The starting design was an 85-residue minibinder that laid two helices against a heme-binding protein from Actinomycetota.

Target sequence: MTEQQVYERIDVKRGFEVRKYAPHVVAEVTMVGPFERAGNAGFGPLVSYISGRNRSGTKVAMTAPVIQEPLDEPMTYHVSFVMPANSTLDDLPAPGGNGVSLIEVPETLAAVSMYSGRWTEDNYNKHVARLIANIEDAGYTVVGKPRFARFDPPWKPSFIRRNEVVVPIA

Starting binder: NKKEKRRKKKKKRIDRLLDEAWDLFYSFFYKYWETDDKKFKKGMDRLHDVLTKAEKAFVKFLNGDDEEIDKIEKEVKRLLKELRQ

Backbone model:
């Protein structure tokens, strides 16, 4: 059973739920490429890191989701694994290079919409646009960049995959 | 126009090839995670190293720089053939 990122459900609205994500650490890389390819390219070094390709040679437990956050520069993304709950920078093995960084992330309030389907930029953009409209209709304010979260391996049929769009709100 | 059609066909071919290689990488990763068998770790590490170069070459190809893409396409095909045996 793969550990999932910890959060508290604060509210349920039409088309999304409001979550408070606990403080956590991510292992993060920066990838340049088409949306569909960047996730795969980023998965590689992150998997290598948790599999023991790090300065301690030790495994880190895999969690869900894998996060892909578009940056301001076109075709540029942060791809991240969420580290196990209650991990600290001191407890985690130091990255061995290859662009992996450990980043502390503070508690965050976010709107989340779940959807199924292929991991395409068009599908993501459609669900982001819908989510943002629903956030605004509900009286919340968008305060951060949207991100894509995927929970399933790529060989799982697309119509049963669990995908999420996550948007920081206030 | 013929040049744009050939480039689009090449893009699609390489895109599919890289998808196949990533599928094998994911398969090796999950098998390694379930079994702890280092054979699968070796396979995933080899795929990771080649695919890291391949994704960089593919981005360059998308931006008009074709210098590396043919070599990396051959390397990915060769590795896939080897690892699927």
């Amino acid at each position: 059973m793969t550990e999932q990122q910890v959060y508290e459900r604060i509210d349920v609205k039409r088309g999304f739920e409001v979550r408070k994500y606990a403080p956590h650490v991510v292992a993060e890389v920066t990838m340049v490429g088409p949306f569909e390819r960047a996730g795969n390219a980023g998965f590689g070094p992150l998997v290598s890191y948790i599999s023991g390709r790090n300065r301690s040679g030790t495994k880190v437990a895999m969690t869900a989701p894998v996060i892909q956050e578009p940056l301001d520069e076109p075709m540029t993304y942060h791809v991240s694994f969420v580290m196990p709950a209650n991990s600290t920078l001191d407890d985690l093995p130091a990255p061995g290079g290859n662009g992996v960084s450990l980043i502390e992330v503070p508690e965050t309030l976010a709107a989340v919409s779940m959807y199924s389907g292929r991991w395409t930029e068009d599908n993501y953009n459609k669900h982001v646009a819908r989510l943002i409209a629903n956030i605004e209709d509900a009286g919340y304010t968008v305060v951060g960049k949207p991100r894509f979260a995927r929970f399933d391996p790529p060989w799982k049929p697309s119509f049963i995959r669990r995908n999420e769009v996550v948007v920081p709100i206030a | 126009n013929k040049k744009e059609k050939r480039r689009k066909k090449k893009k699609k071919r390489i895109d599919r090839l890289l998808d196949e290689a990533w599928d094998l990488f994911y398969s090796f990763f999950y098998k390694y995670w379930e079994t702890d068998d280092k054979k699968f770790k070796k396979g995933m590490d080899r795929l990771h190293d080649v695919l890291t170069k391949a994704e960089k070459a593919f981005v360059k190809f998308l931006n008009g720089d074709d210098e590396e893409i043919d070599k990396i396409e051959k390397e990915v095909k060769r590795l896939l053939k080897e690892l699927r045996q």

At one end of the interface, binder Asp15, Asp19 and Glu55 formed salt bridges with target Arg37. The binder's first helix ran a row of aromatic side chains, from Trp22 to Trp33, along a target helix and its neighbouring loops. Its second helix set His48 against target Gly44 and Pro45.

All structures and outcomes here were computed rather than measured. Each variant was compared with the template, the best design up to that point.

Predicted binding after Y26F+S27A was about unchanged. Without the tyrosine hydroxyl, binder residue 26 lost its hydrogen bonds to target Asn40 and Arg150, but its ring still lay against Asn40, Phe43 and Pro154. Binder residue 27 only grazed target Trp155 in either form. The hydrogen bonds seemed dispensable here, and the starting design remained the template.

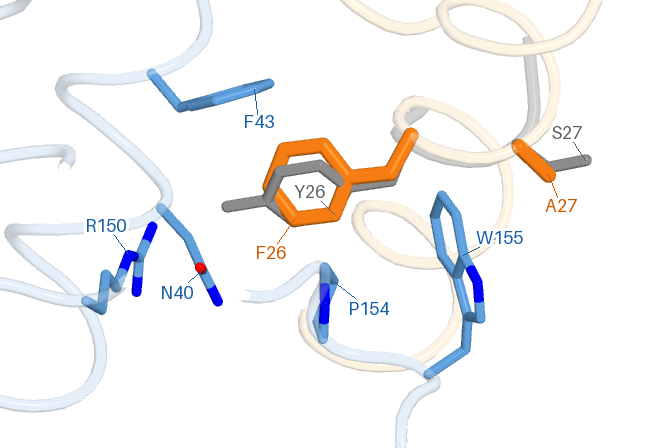
Y26F+S27A beside target Asn40, Phe43, Arg150, Pro154 and Trp155, with old side chains gray, new ones orange and target residues blue. In every panel, a dashed line is a polar contact in that particular model; the description keeps to bonds found in a majority of the models.

The W22D+W33M variant was predicted to be the weaker binder and was dropped. Binder Trp22 had covered target Asn40, Ala41 and Gly44, while Trp33 had spanned target Ile50, Ser51 and Lys59 through Met62. The variant could not be placed reliably on the target, so its contacts offered no explanation.

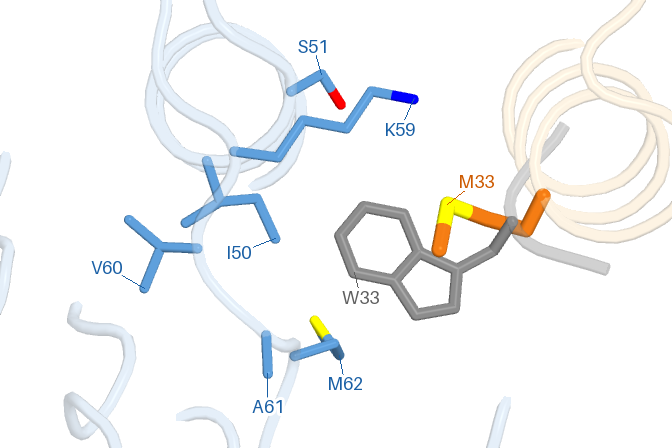
W33M with target Ile50, Ser51 and Lys59 through Met62.

Following L18I+D49Y, the binder was expected to hold the target about as strongly as before. Binder Ile18 leaned on target Arg37 as leucine had, while Tyr49 gave up the aspartate's salt bridge to target Arg53, apparently at little cost. Neither swap was kept.

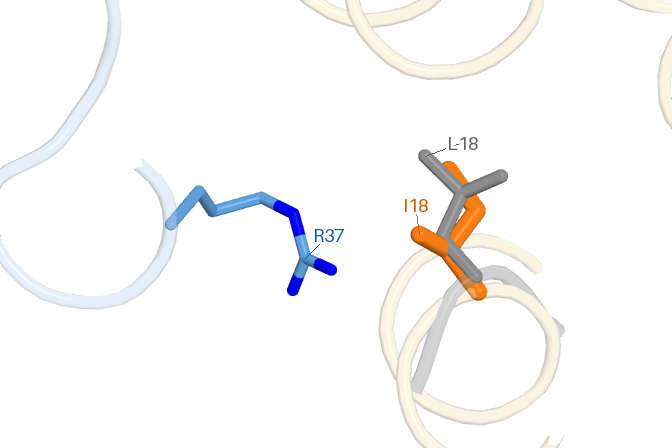
L18I beside target Arg37.

The sequence containing W33M+H48A bound far more tightly in the prediction and became the template. Binder Met33 merely brushed target Val60, in place of the tryptophan's broad contact. Binder Ala48 just reached target Ser48, where histidine had pressed on Gly44 and Pro45. Removing bulk may have let the helices settle more comfortably, though neither swap was tested alone.

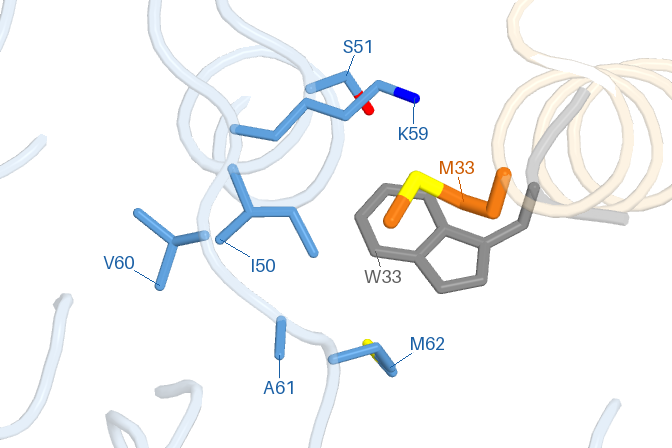
W33M alongside target Ile50, Ser51 and the loop from Lys59 to Met62.

The binder was changed by F25L+S27R, and computed binding improved. Binder Leu25 kept the phenylalanine's contact with target Phe43 but not with Val47. Binder Arg27 rested on target Trp155, which serine had hardly reached, and binder Asp45 gained a hydrogen bond to target Ser48. Arginine's long, cationic side chain suits an aromatic face, which may have contributed. Both swaps were carried forward.

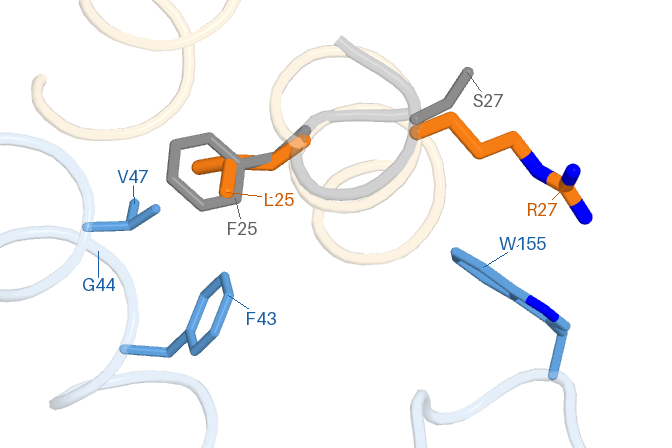
F25L+S27R with target Phe43, Gly44, Val47 and Trp155.

For D15A+D19I, the prediction was far worse binding. Both binder aspartates had formed salt bridges with target Arg37. Binder Ala15 found no steady partner, and Ile19 met target Trp155 instead. Binder Tyr26 also lost its hydrogen bonds, and Arg27 its contact with target Trp155. New nonpolar contacts apparently could not repay these losses, and the template stood.

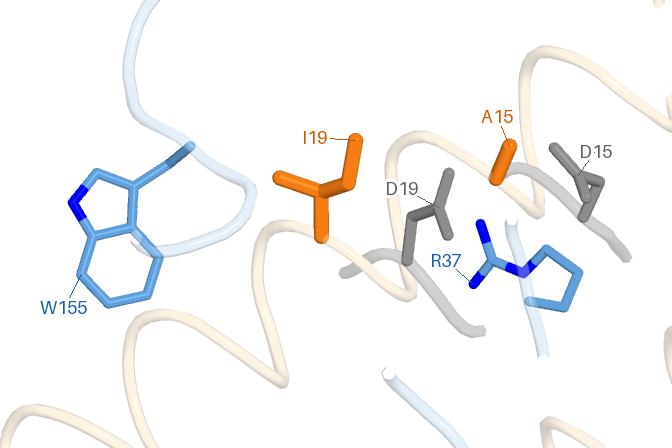
D15A+D19I with target Arg37 and Trp155.

Modelled binding after D19M+E55D was reduced, so the pair was discarded. Binder Met19 made no steady contact, whereas the shorter acid at position 55 still paired with target Arg37. Binder Trp22 also came off target Gly44. The missing Asp19 salt bridge was a plausible cause, although it was not isolated.

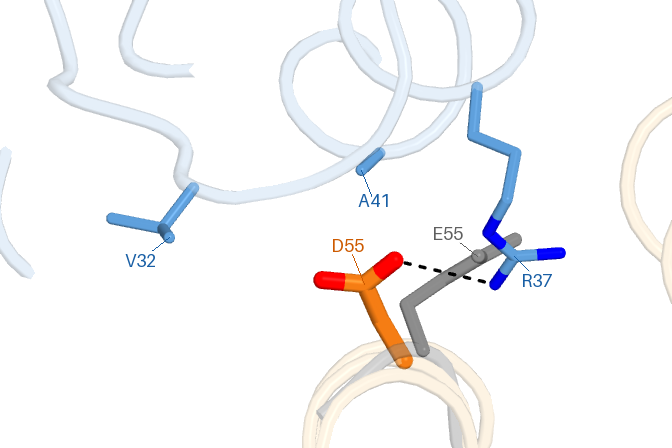
E55D with target Val32, Arg37 and Ala41.

The Y26M+Y32Q variant came out as a weaker predicted binder than the template and was set aside. Binder Met26 still touched target Phe43, Pro154 and Trp155, but lacked the tyrosine's hydrogen bonds. Binder Gln32 exchanged packing against target Ser51 and Lys59 for a hydrogen bond to Ser51. Flexible chains may have covered these surfaces less well than flat rings.

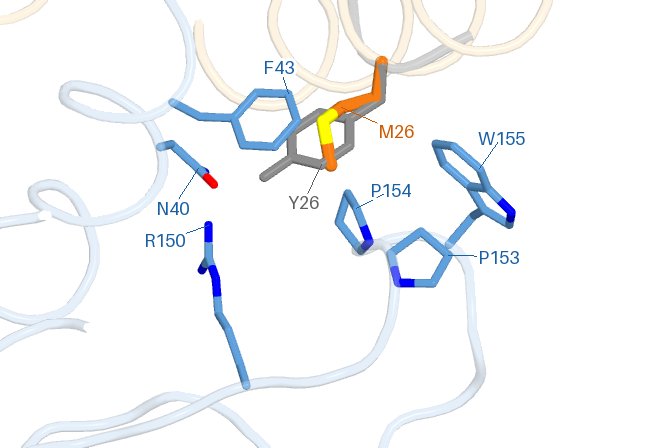
Y26M among target Asn40, Phe43, Arg150 and Pro153 through Trp155.

Following L18D+R27D, the binder was expected to bind more weakly. Binder Asp18 gained a salt bridge to target Arg37, but its neighbour Asp19 lost one, and binder Asp27 no longer lay on target Trp155. The variant seemed to trade one salt bridge for another while giving up packing at both sites. It was not kept.

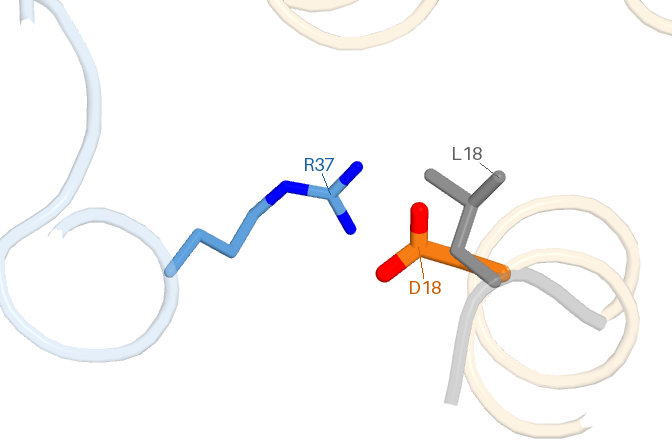
L18D beside target Arg37.

The sequence containing D15Q+Y32Q bound with about the same predicted tightness, leaving the template in place. Binder Gln15 only skimmed target Arg37, and Gln32 did the same at target Ser51 and Lys59. This tolerance suggested that the earlier losses with D15A+D19I and Y26M+Y32Q owed more to binder positions 19 and 26.

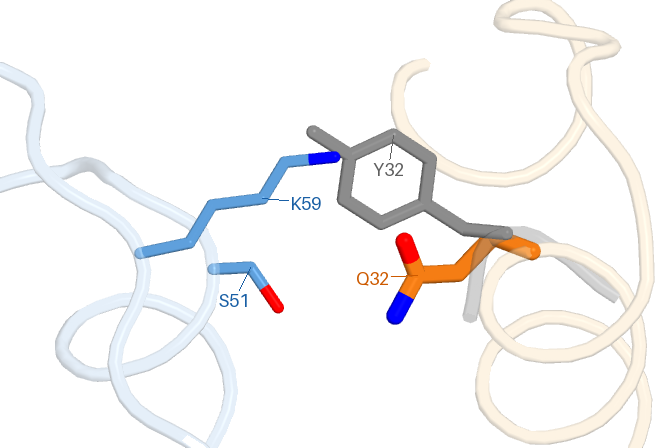
Y32Q with target Ser51 and Lys59.

The swaps Y26F+A48F greatly impaired computed binding and were rejected. Binder Phe26 kept its packing but made no hydrogen bonds. Binder Phe48 spread over target Gly44, Pro45 and Ser48, and the hydrogen bond from binder Asp45 to that serine disappeared. Since Y26F had been tolerated in an earlier background, crowding at binder position 48 was the likelier cause.

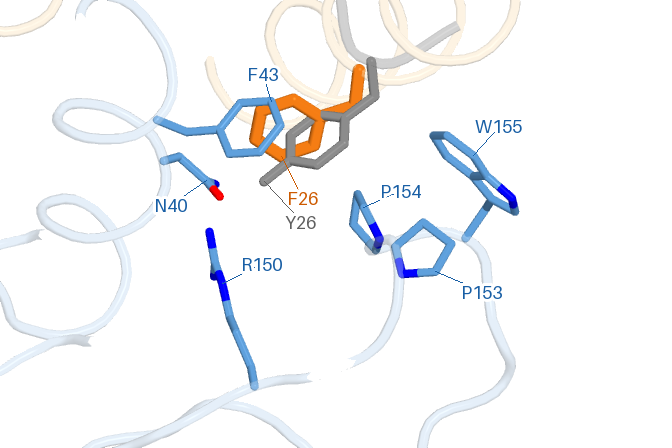
Y26F among target Asn40, Phe43, Arg150 and Pro153 through Trp155.

For D36P+M44R, the computed verdict was far worse, and the template stayed. Binder Pro36 forfeited the salt bridge to target Lys59. Binder Arg44 remained on target Val47 and added a hydrogen bond to Ser51, but binder Tyr32 lost its packing and Asp45 its hydrogen bond. A stiffened loop or a charge beside the nonpolar valine could each have unsettled this end of the interface.

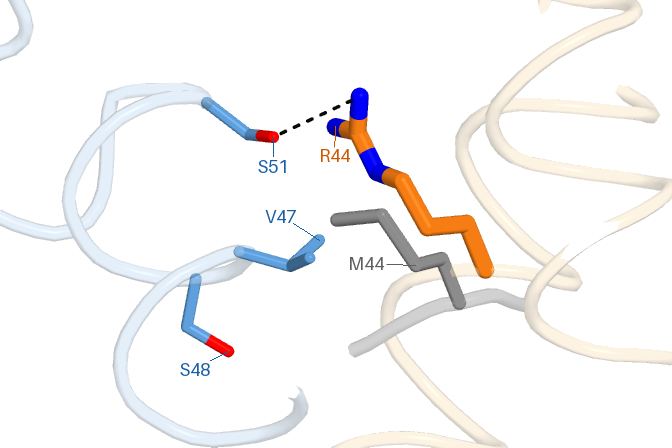
M44R with target Val47, Ser48 and Ser51.

Predicted binding after L18W+Y26Q was sharply reduced, and neither swap was retained. Binder Trp18 lay against target Arg37 as leucine had. Binder Gln26 reached target Phe43, Pro154 and Trp155 without the tyrosine's hydrogen bonds. A polar amide probably suited this ring-lined patch poorly, though the added bulk at binder position 18 may also have hurt.

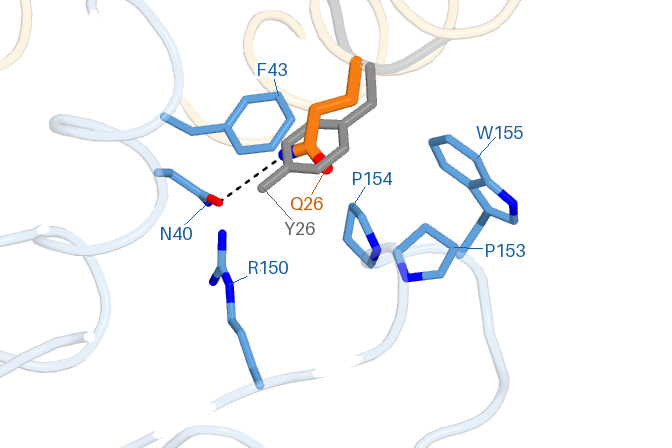
Y26Q among target Asn40, Phe43, Arg150 and Pro153 through Trp155.

The Y26D+F29L variant was modelled as the weaker binder and went no further. Binder Asp26 touched target Pro154 and Trp155 but lost Phe43 and the hydrogen bonds. Binder Leu29 held target Val47 and Met62 but lost Ile50. Both smaller side chains seemed to leave nonpolar surface less well covered, despite new contacts from their neighbours.

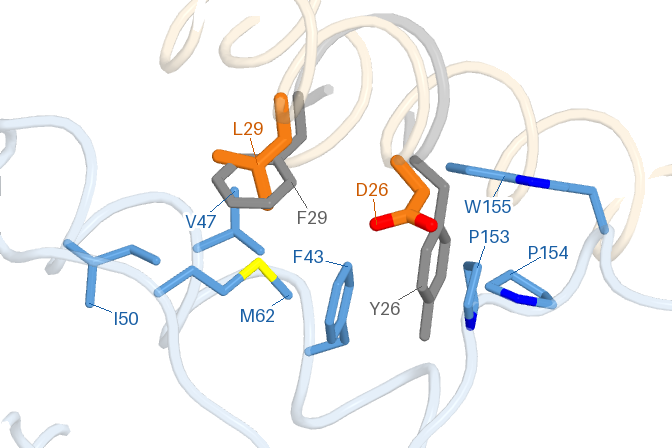
Y26D+F29L with target Phe43, Val47, Ile50, Met62 and Pro153 through Trp155.

Following W22E+E55N, the binder was predicted to bind more strongly, and both swaps entered the template. Where binder Trp22 had covered target Asn40, Ala41 and Gly44, Glu22 formed a salt bridge with target Arg37 and a hydrogen bond with Asn40. Binder Asn55 let go of target Arg37 but stayed on Ala41. In effect an acid moved from the second helix to the first, where it may have been better placed to serve two polar partners.

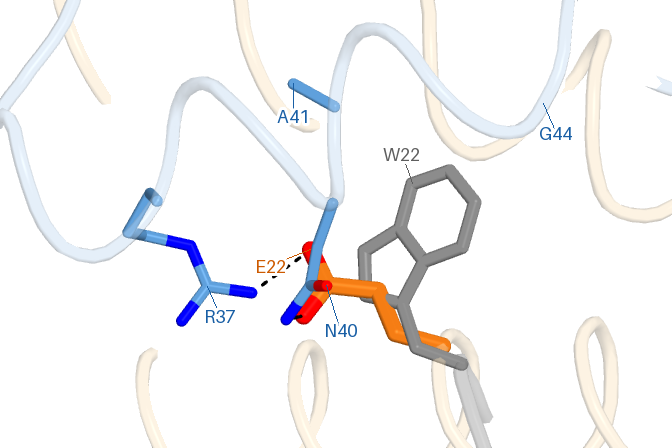
W22E with target Arg37, Asn40, Ala41 and Gly44.

The best design overall carried W22E+F25L+S27R+W33M+H48A+E55N. It was predicted to bind far better than the start, with a confidently modelled interface.

Final binder: NKKEKRRKKKKKRIDRLLDEAEDLLYRFFYKYMETDDKKFKKGMDRLADVLTKANKAFVKFLNGDDEEIDKIEKEVKRLLKELRQ

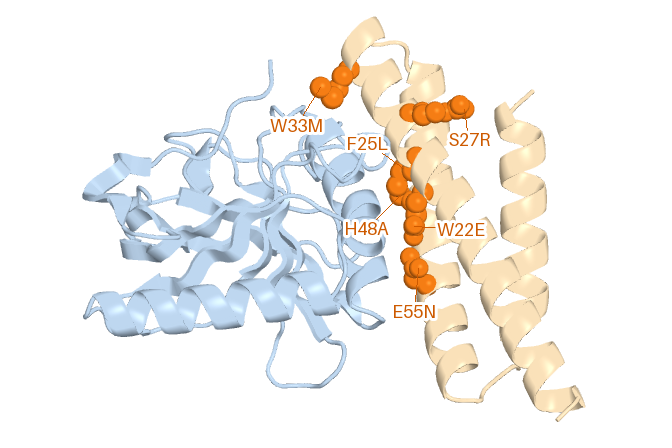
The final complex, with the target pale blue, the binder pale orange and side chains that differ from the start as orange spheres.

Because swaps came in pairs, the preferences at single positions remained inferences. Around target Arg37 and Asn40, the predictions favored well-placed binder acids: Asp19, and Glu22 in company with Asn55. Every variant that lost the Asp19 salt bridge fared worse, while the bridges from binder Asp15 and Asp49 appeared expendable. Against target Phe43, Pro154 and Trp155, they favored an aromatic ring at binder position 26, flanked by Leu25 and Arg27. Farther along, the best design kept nonpolar Phe29 and Met44 on target Val47, and Asp36 paired with target Lys59.

The predictions also favored modest bulk, with binder Ala48 facing target Gly44 and methionine replacing tryptophan at binder position 33. The binder changes they argued against were a large residue at 48, a nonpolar one at 19, a non-aromatic one at 26, acids at 18 and 27 together, and Pro36 combined with Arg44.